# Designing a nanobody against an MmcQ/YjbR family protein

The target is an MmcQ/YjbR family DNA-binding protein from Burkholderiales.

Target sequence: MNYAKLVAHCKTLPHVEWERKWSNTLAFMVSRKMFALFILDEKDKPTDLWCKVDDDVFLSYTGQPGIRPAPYLARAKWIAMAPQAMSDAMAREVLGRARDLIFSKLPKRTQRALLAQHA

Starting nanobody, numbered sequentially rather than by an antibody scheme: QVQLVETGGGLVQPGGSLRLSCTASGYTFSNYTDNWVRQAPGKGLEWLSGINWDGSDIYYVDSVKGRFTISRDNAKNTLYLQMNSLQPDDTAVYFCARMVFDDDGNLINLYWGQGTQVTVSS

In silico complex, binder last:
Amino acid sequence: MNYAKLVAHCKTLPHVEWERKWSNTLAFMVSRKMFALFILDEKDKPTDLWCKVDDDVFLSYTGQPGIRPAPYLARAKWIAMAPQAMSDAMAREVLGRARDLIFSKLPKRTQRALLAQHA
Amino acid sequence: QVQLVETGGGLVQPGGSLRLSCTASGYTFSNYTDNWVRQAPGKGLEWLSGINWDGSDIYYVDSVKGRFTISRDNAKNTLYLQMNSLQPDDTAVYFCARMVFDDDGNLINLYWGQGTQVTVSS
């Protein structure tokens, strides 16, 4: 996986916002709810990727080389992915699903308001 | 309400050691982490280390890895930071912080202590 290209990809997802949090984390959110985190080194280069997954595939992912439960967020079914964990194409799909999962859990009025905006 | 109080700061020579303590009061039902954060003079906040409520998950930023050790004693509601091999650039105000997460991994509360000064100087 190329983390810099995946950062750029996350910026293209619908209704996404991002900000730097906690000194070394680039957070991607929908309506202030996080779905992906890029962990940054001292040169602000991404070195790890954490994201939300479906509850029913969490154990399937964490059983694969280069994928582990995300620190602090394992009970919330977040995974952490090293660069070798999957292809860029697969990572784009996982990140898109992470966004969709968090969007689907927003209040219905919030979902309708976001969808009513011109994209 | 959660209240956090740091103690154990002070003046130490380069290469020295200090142990910081953070005593928590109040109760947290949700998943949470306790963290050490520092602010050097004229600089922003640096998140150094964190530990979850049962001690099973621990994080360190690279600059302190191998020198600092986070731990907790849940019987005393106390978080610790053992700091070894201290250097002048470790001089800062050190805060403890509690991050509380919902079931989807989103931060719903962030509690701060008042901080304790650590000065590393000859």

All structures and outcomes here are computed predictions, not measurements, and real binding may differ.

## CDR1 and CDR2 at the target's Tyr72 loop

Trial 1 makes the mutation T33V in CDR1. Once it is made, the predicted interaction with the target is strengthened. Binder Thr33 rests against target Tyr72, and Val33 keeps that contact. The two side chains have nearly the same shape, but valine carries a methyl in place of the hydroxyl, so a fully nonpolar surface probably suits the aromatic ring better. This design becomes the running best.

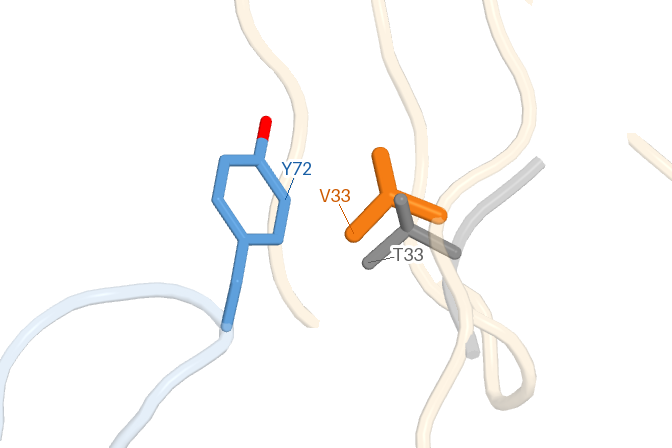
T33V beside target Tyr72, with the old side chain in gray, the new one in orange and the target in blue. These views use one predicted model apiece and draw its polar contacts as dashes; some don't hold up in repeat predictions, and the text doesn't count them.

Trial 2 introduces Y59L in CDR2, and as a result predicted affinity increases. Binder Tyr59 hydrogen-bonds to target Asn24 and lies against Tyr72. Leu59 gives up the Asn24 bond but touches target Trp50, Pro71 and Tyr72, keeping its backbone hydrogen bond to Tyr72. The fit among these three rings seems to outweigh both that loss and the loss of a hydrogen bond from binder Asn31 to target Arg75. Y59L is carried forward.

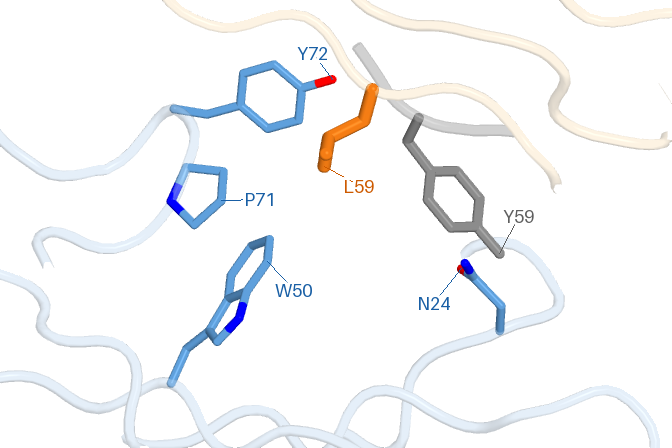
Y59L with target Asn24, Trp50, Pro71 and Tyr72.

Trial 3 is D57L, also in CDR2. Relative to the running best, it is predicted to bind far worse. Binder Asp57 sits against target Pro71 and Tyr72 and hydrogen-bonds to the Tyr72 backbone, which a leucine side chain cannot do. Losing that bond is a plausible cause, but the variant cannot be placed reliably on the target, so its contacts are unknown. Asp57 stays.

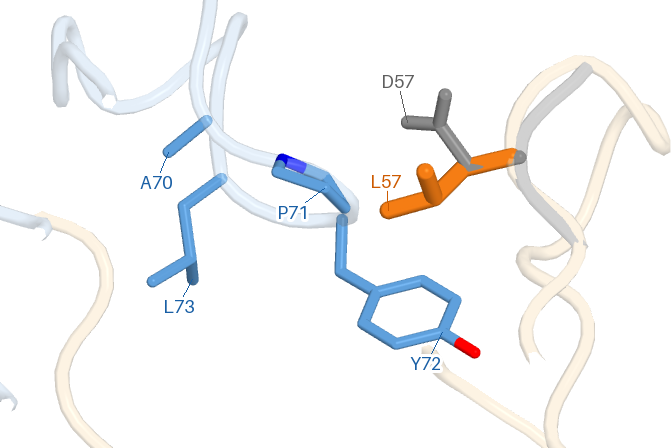
D57L laid onto the earlier design's pose, with target Ala70, Pro71, Tyr72 and Leu73.

Trial 4 combines CDR2 and CDR3 mutations in D57A/M99D. The modeled complex suggests that the pair greatly loosens binding, and it is dropped. Binder Ala57 still touches target Pro71 and Tyr72 but lacks the hydrogen bond to the Tyr72 backbone. Binder Asp99 replaces methionine's packing against target Trp22 with a hydrogen bond, which may not repay the cost of drawing a charge out of water. Either change could be responsible.

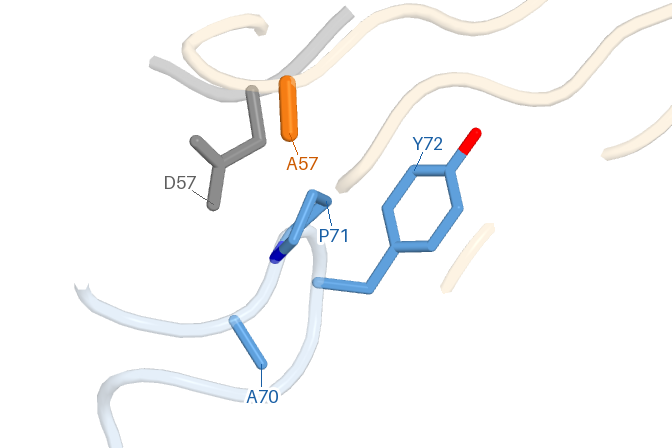
D57A with target Ala70, Pro71 and Tyr72.

## CDR3 near target Met34 and Trp78

Trial 5 brings in N106Q, and with it the modeled interaction is strengthened. Like the asparagine before it, binder Gln106 lies against target Lys33 and Met34 and hydrogen-bonds to the Met34 backbone. Elsewhere, binder Asp104 loses its salt bridge to target Lys52. The extra methylene may let the amide sit more comfortably, but the contacts do not explain the gain. N106Q joins the running best.

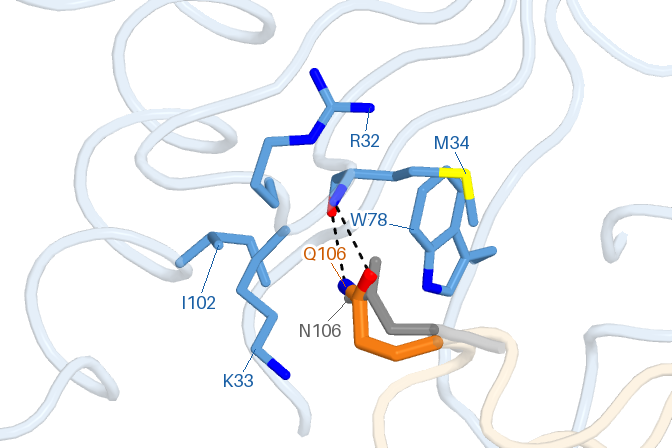
N106Q with target Arg32, Lys33, Met34, Trp78 and Ile102.

In trial 6, as a result of G105V, computed affinity falls sharply. Binder Gly105 only grazes target Met34, Leu73, Ala76 and Trp78. Valine makes firmer contact with Leu73 and Ala76, but binder Phe101 loses its hold on target Leu73. Backbone hydrogen bonds from binder Asp104 to target Trp78 and from binder Trp47 to target Ser23 also disappear. The loop probably needs the small size or backbone freedom of glycine, which is retained.

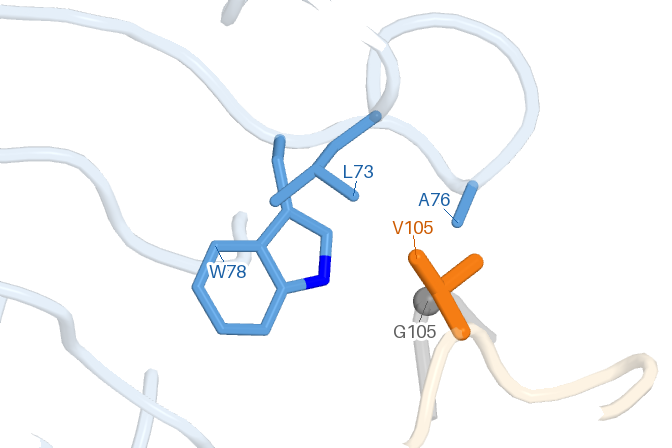
G105V with target Leu73, Ala76 and Trp78.

## CDR2 along target Trp50, Pro71 and Tyr72

Trial 7 tests I51P, which is expected to bind far worse than the running best. Binder Ile51 has only marginal contact with target Tyr72. With proline the nanobody shifts, and position 51 meets target Ile39 and Trp50. Binder Gly50 and Asp57 lose hydrogen bonds to target Tyr72, and Asp57 also leaves target Pro71. Proline restricts the backbone and has no amide hydrogen, so it may distort the strand that positions these residues. Ile51 stays.

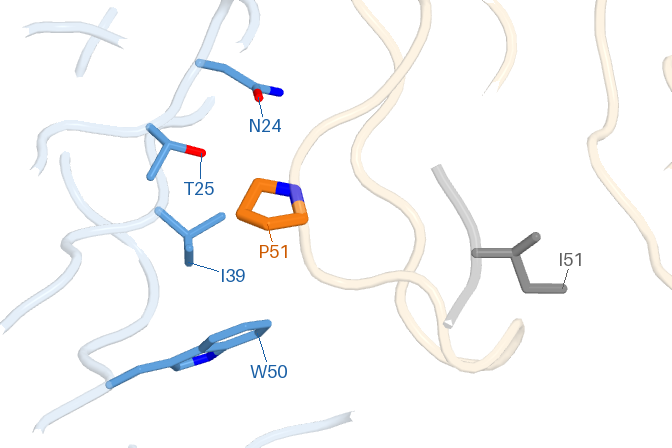
I51P, with the old binder laid onto the new pose, near target Asn24, Thr25, Ile39 and Trp50.

Trial 8 is G50I/L59F. The modeled complex points to looser binding than in the running best, so neither mutation is kept. Binder Ile50 presses against target Tyr72 but loses the backbone hydrogen bond that glycine makes there. Binder Phe59 touches target Asn24 and abandons leucine's contacts with Trp50, Pro71 and Tyr72. Both aromatic residues tried at 59 thus reach toward target Asn24, although this pair cannot show which mutation does the harm.

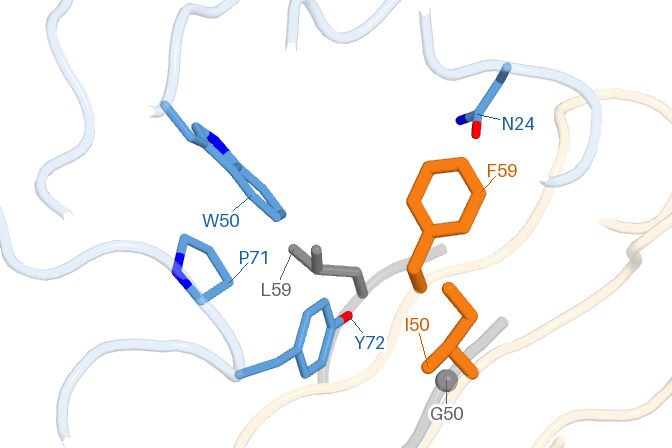
G50I/L59F with target Asn24, Trp50, Pro71 and Tyr72.

Trial 9 makes D57V, after which the predicted interaction is undermined. Binder Val57 keeps contact with target Pro71 and Tyr72, but the hydrogen bond to the Tyr72 backbone is gone, and binder Leu59 no longer touches target Trp50. The setback is smaller than with leucine, yet both single mutations suggest that a nonpolar side chain cannot replace Asp57, which remains.

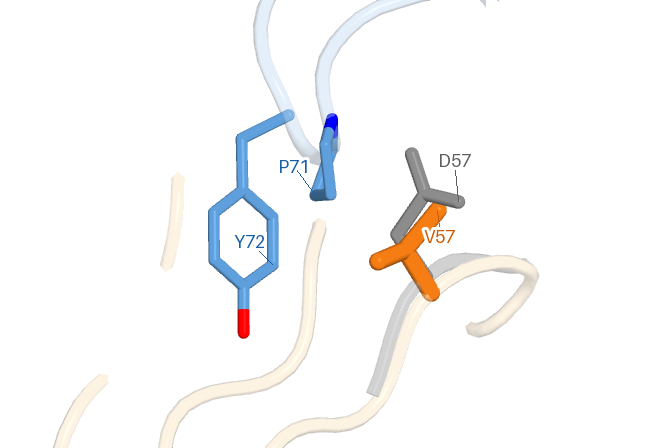
D57V with target Pro71 and Tyr72.

Trial 10 introduces L59M, and predicted affinity drops steeply as a result. Binder Met59 touches the same target residues as leucine, Trp50, Pro71 and Tyr72, and keeps the backbone hydrogen bond, so the contacts do not account for the drop. One possibility is that a flexible, unbranched chain fills the space less snugly and costs more to hold still. Leu59 stays.

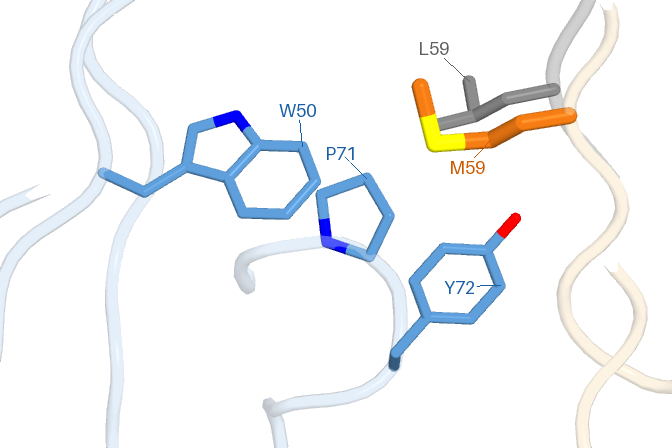
L59M with target Trp50, Pro71 and Tyr72.

Trial 11, V33T/D57E, restores the starting threonine and lengthens the acid at 57. Relative to the running best, it is predicted to bind far worse and is set aside. Binder Thr33 still meets target Tyr72, and binder Glu57 reproduces aspartate's packing and hydrogen bond, so no lost contact explains the result. Trial 1 suggests that the reversion costs something. The longer acid may add strain, but its share is not isolated.

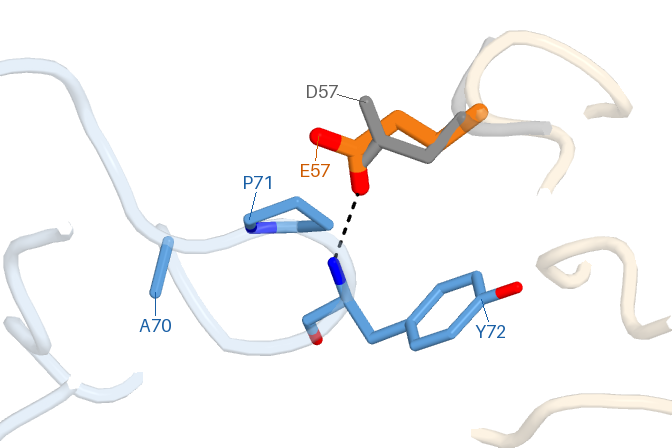
D57E with target Ala70, Pro71 and Tyr72.

## Around the target's lysines and Arg75

Trial 12 tests Q106D in CDR3. The modeled complex suggests much looser binding than in the running best. Binder Asp106 forms salt bridges with target Lys33 and Lys105, but it loses glutamine's packing on Met34 and the hydrogen bond to that residue's backbone, and the nanobody sits differently. Asparagine and glutamine can both donate a hydrogen bond, whereas a carboxylate cannot. That ability appears to matter more here than pairing charges, and Gln106 is retained.

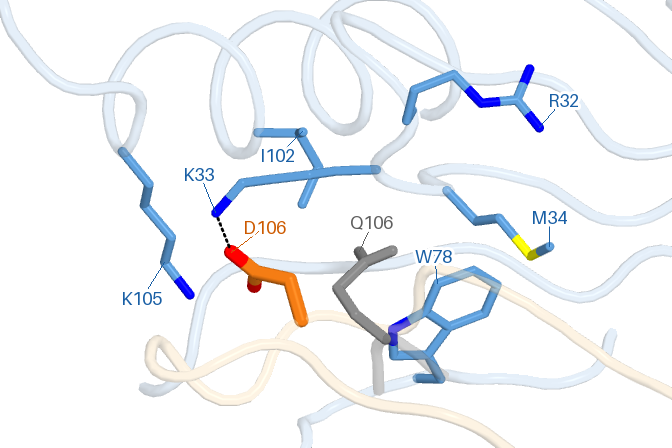
Q106D with target Arg32, Lys33, Met34, Trp78, Ile102 and Lys105.

Trial 13 makes I58L/I108T, in CDR2 and CDR3. Once both are in place, the computed interaction is strengthened. Binder Ile58 only brushes target Tyr72, and Leu58 has no steady contact with the target, nor does either residue at binder position 108. Elsewhere, a backbone hydrogen bond appears between binder Ser30 and target Arg75. The benefit is probably indirect, perhaps through how the loops settle, and cannot be assigned to either mutation alone. Both enter the running best.

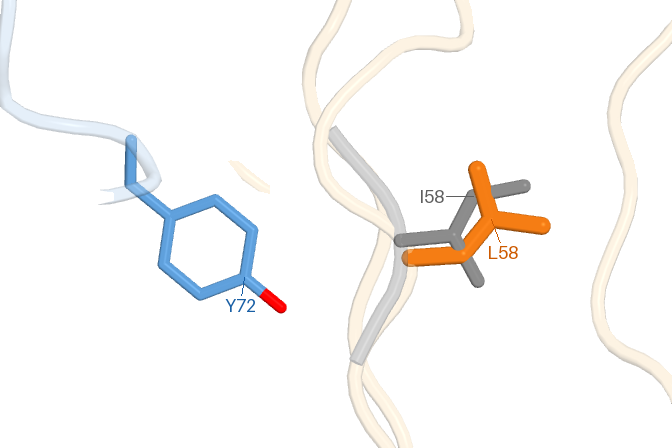
I58L with target Tyr72.

Trial 14 makes N52D/D104E, again in CDR2 and CDR3, and predicted affinity holds at about the same level. Binder Asp52 lies against target Tyr72 as asparagine does. Binder Glu104 keeps aspartate's backbone hydrogen bond to target Trp78, along with its packing and salt bridge at Lys105. Backbone hydrogen bonds from binder Ser30 to target Arg75 and from binder Asp57 to target Tyr72 are lost without an evident net cost. The pair seems tolerated but is not adopted.

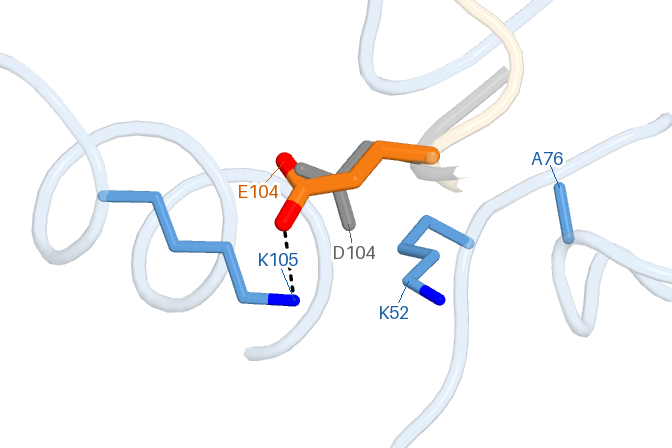
D104E with target Lys52, Ala76 and Lys105.

Trial 15 changes the same two loops with W53E/F101I, which is expected to bind worse than the running best. Binder Trp53 by now scarcely reaches target Arg75, whereas Glu53 forms a salt bridge with it. Binder Ile101 touches target Leu73 as phenylalanine does. A backbone hydrogen bond to target Tyr72 is gained at binder Leu59 and lost at Asp57. The salt bridge may be worth little in competition with water, or the smaller residue at 101 may cover target Leu73 less well. Neither mutation is kept.

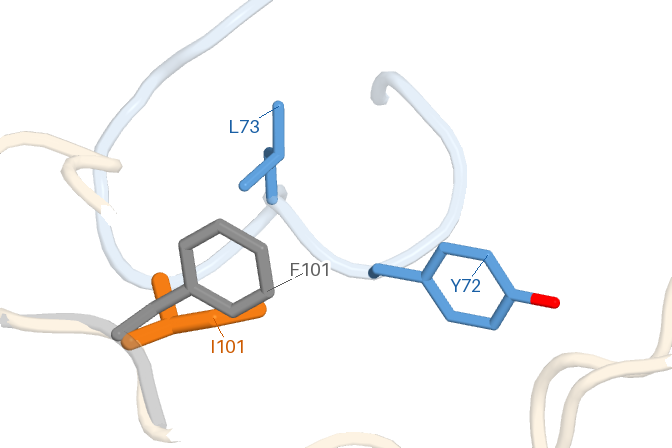
F101I with target Tyr72 and Leu73.

## The acidic stretch of CDR3

Trial 16 is D102L/D104R. The modeling suggests that it greatly loosens binding, and the running best stands. Binder Asp102 only skims target Ala76, while binder Asp104 pairs with target Lys105 and bonds through its backbone to Trp78. No dependable placement emerges for the variant. Removing two negative charges and putting arginine near a lysine would plausibly turn attraction into repulsion, though the two mutations cannot be separated here.

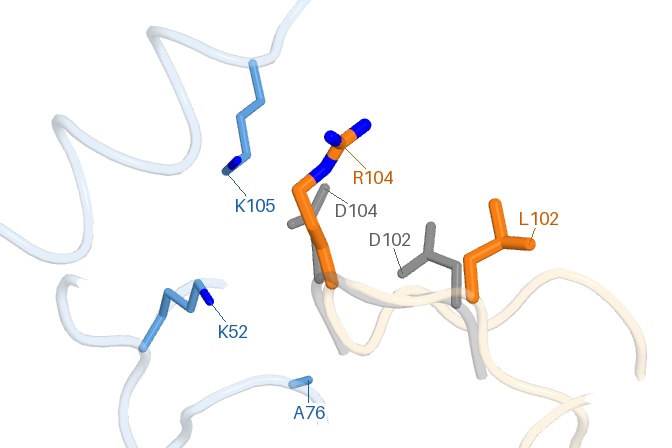
D102L/D104R laid onto the earlier design's pose, with target Lys52, Ala76 and Lys105.

Trial 17 makes D102L/D103F, and the predicted interaction is severely undermined. Binder Asp102 and Asp103 have only glancing contacts, the first with target Ala76 and the second with target Lys52, Arg75 and Ala76. Leu102 finds no steady partner, and Phe103 merely brushes Arg75 and Ala76. Binder Trp47 gains contact with target Asn24, but binder Ser30 loses its bond to target Arg75, and binder Asp104 loses both packing and salt bridge with target Lys105. The replaced acids may help present Asp104 to this basic surface, and both stay.

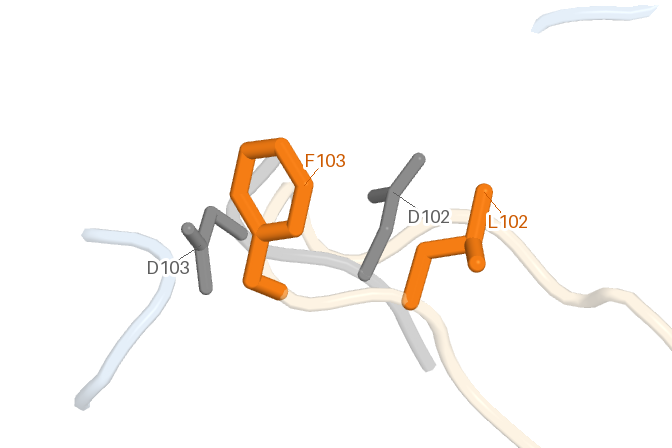
The binder side chains changed in D102L/D103F.

Trial 18 makes D102Y alone, and as a result computed affinity decreases greatly. Binder Tyr102 lacks even aspartate's light contact with target Ala76, and binder Asp104 again parts from target Lys105. This single mutation shows that position 102 matters to the prediction despite hardly touching the target. All three variants that replace Asp102 fare badly, consistent with a role for its charge or small size in positioning the loop. D102Y is not kept.

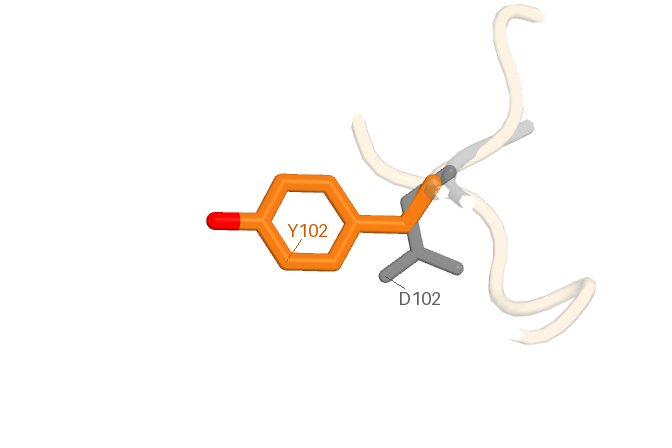
The binder side chain changed in D102Y.

## The whole interface

The best design overall comes from trial 13 and carries T33V/I58L/Y59L/N106Q/I108T. It is predicted to bind far better than the starting nanobody, and its interface is modeled with confidence.

Final sequence: QVQLVETGGGLVQPGGSLRLSCTASGYTFSNYVDNWVRQAPGKGLEWLSGINWDGSDLLYVDSVKGRFTISRDNAKNTLYLQMNSLQPDDTAVYFCARMVFDDDGQLTNLYWGQGTQVTVSS

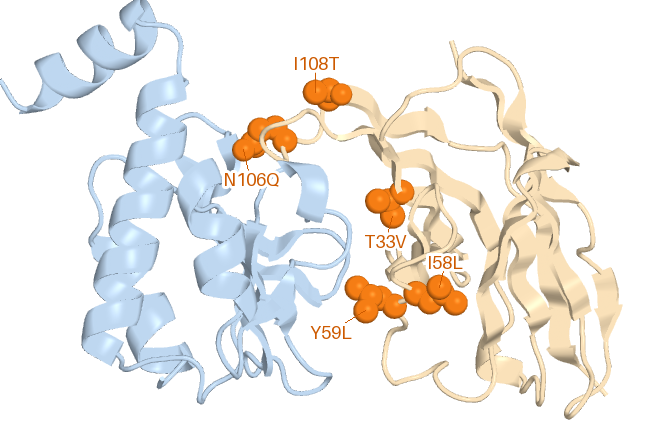
The final complex, with the target in pale blue, the binder in pale orange and the side chains that differ from the start as orange spheres.

The predictions favor a binder that surrounds target Tyr72 with compact nonpolar side chains and specific hydrogen bonds. On the binder, that means valine at 33, leucine at 59 to reach target Trp50 and Pro71 as well, and aspartate at 57 to bond to the loop's backbone, supported by Gly50 and Asn52. Binder Trp47 and Met99 cover target Trp22, and binder Phe101 covers target Leu73, though no trial isolates their contributions.

In CDR3, the predictions favor an acid at 104 facing target Lys105, with glutamate apparently tolerated. They also favor aspartate at 102, glycine at 105 and an amide at 106, preferably glutamine, for the backbone of target Met34. Binder Leu58 and Thr108 are favored as a pair without steady contacts of their own.

The changes to avoid in the binder, according to the same predictions, are nonpolar residues at 57, methionine and probably aromatic rings at 59, proline at 51, added bulk at 105, and large uncharged or positive residues in the acidic stretch. New salt bridges call for caution too: against this target, they are not predicted to make up for losing the contacts between binder Gln106 and target Met34.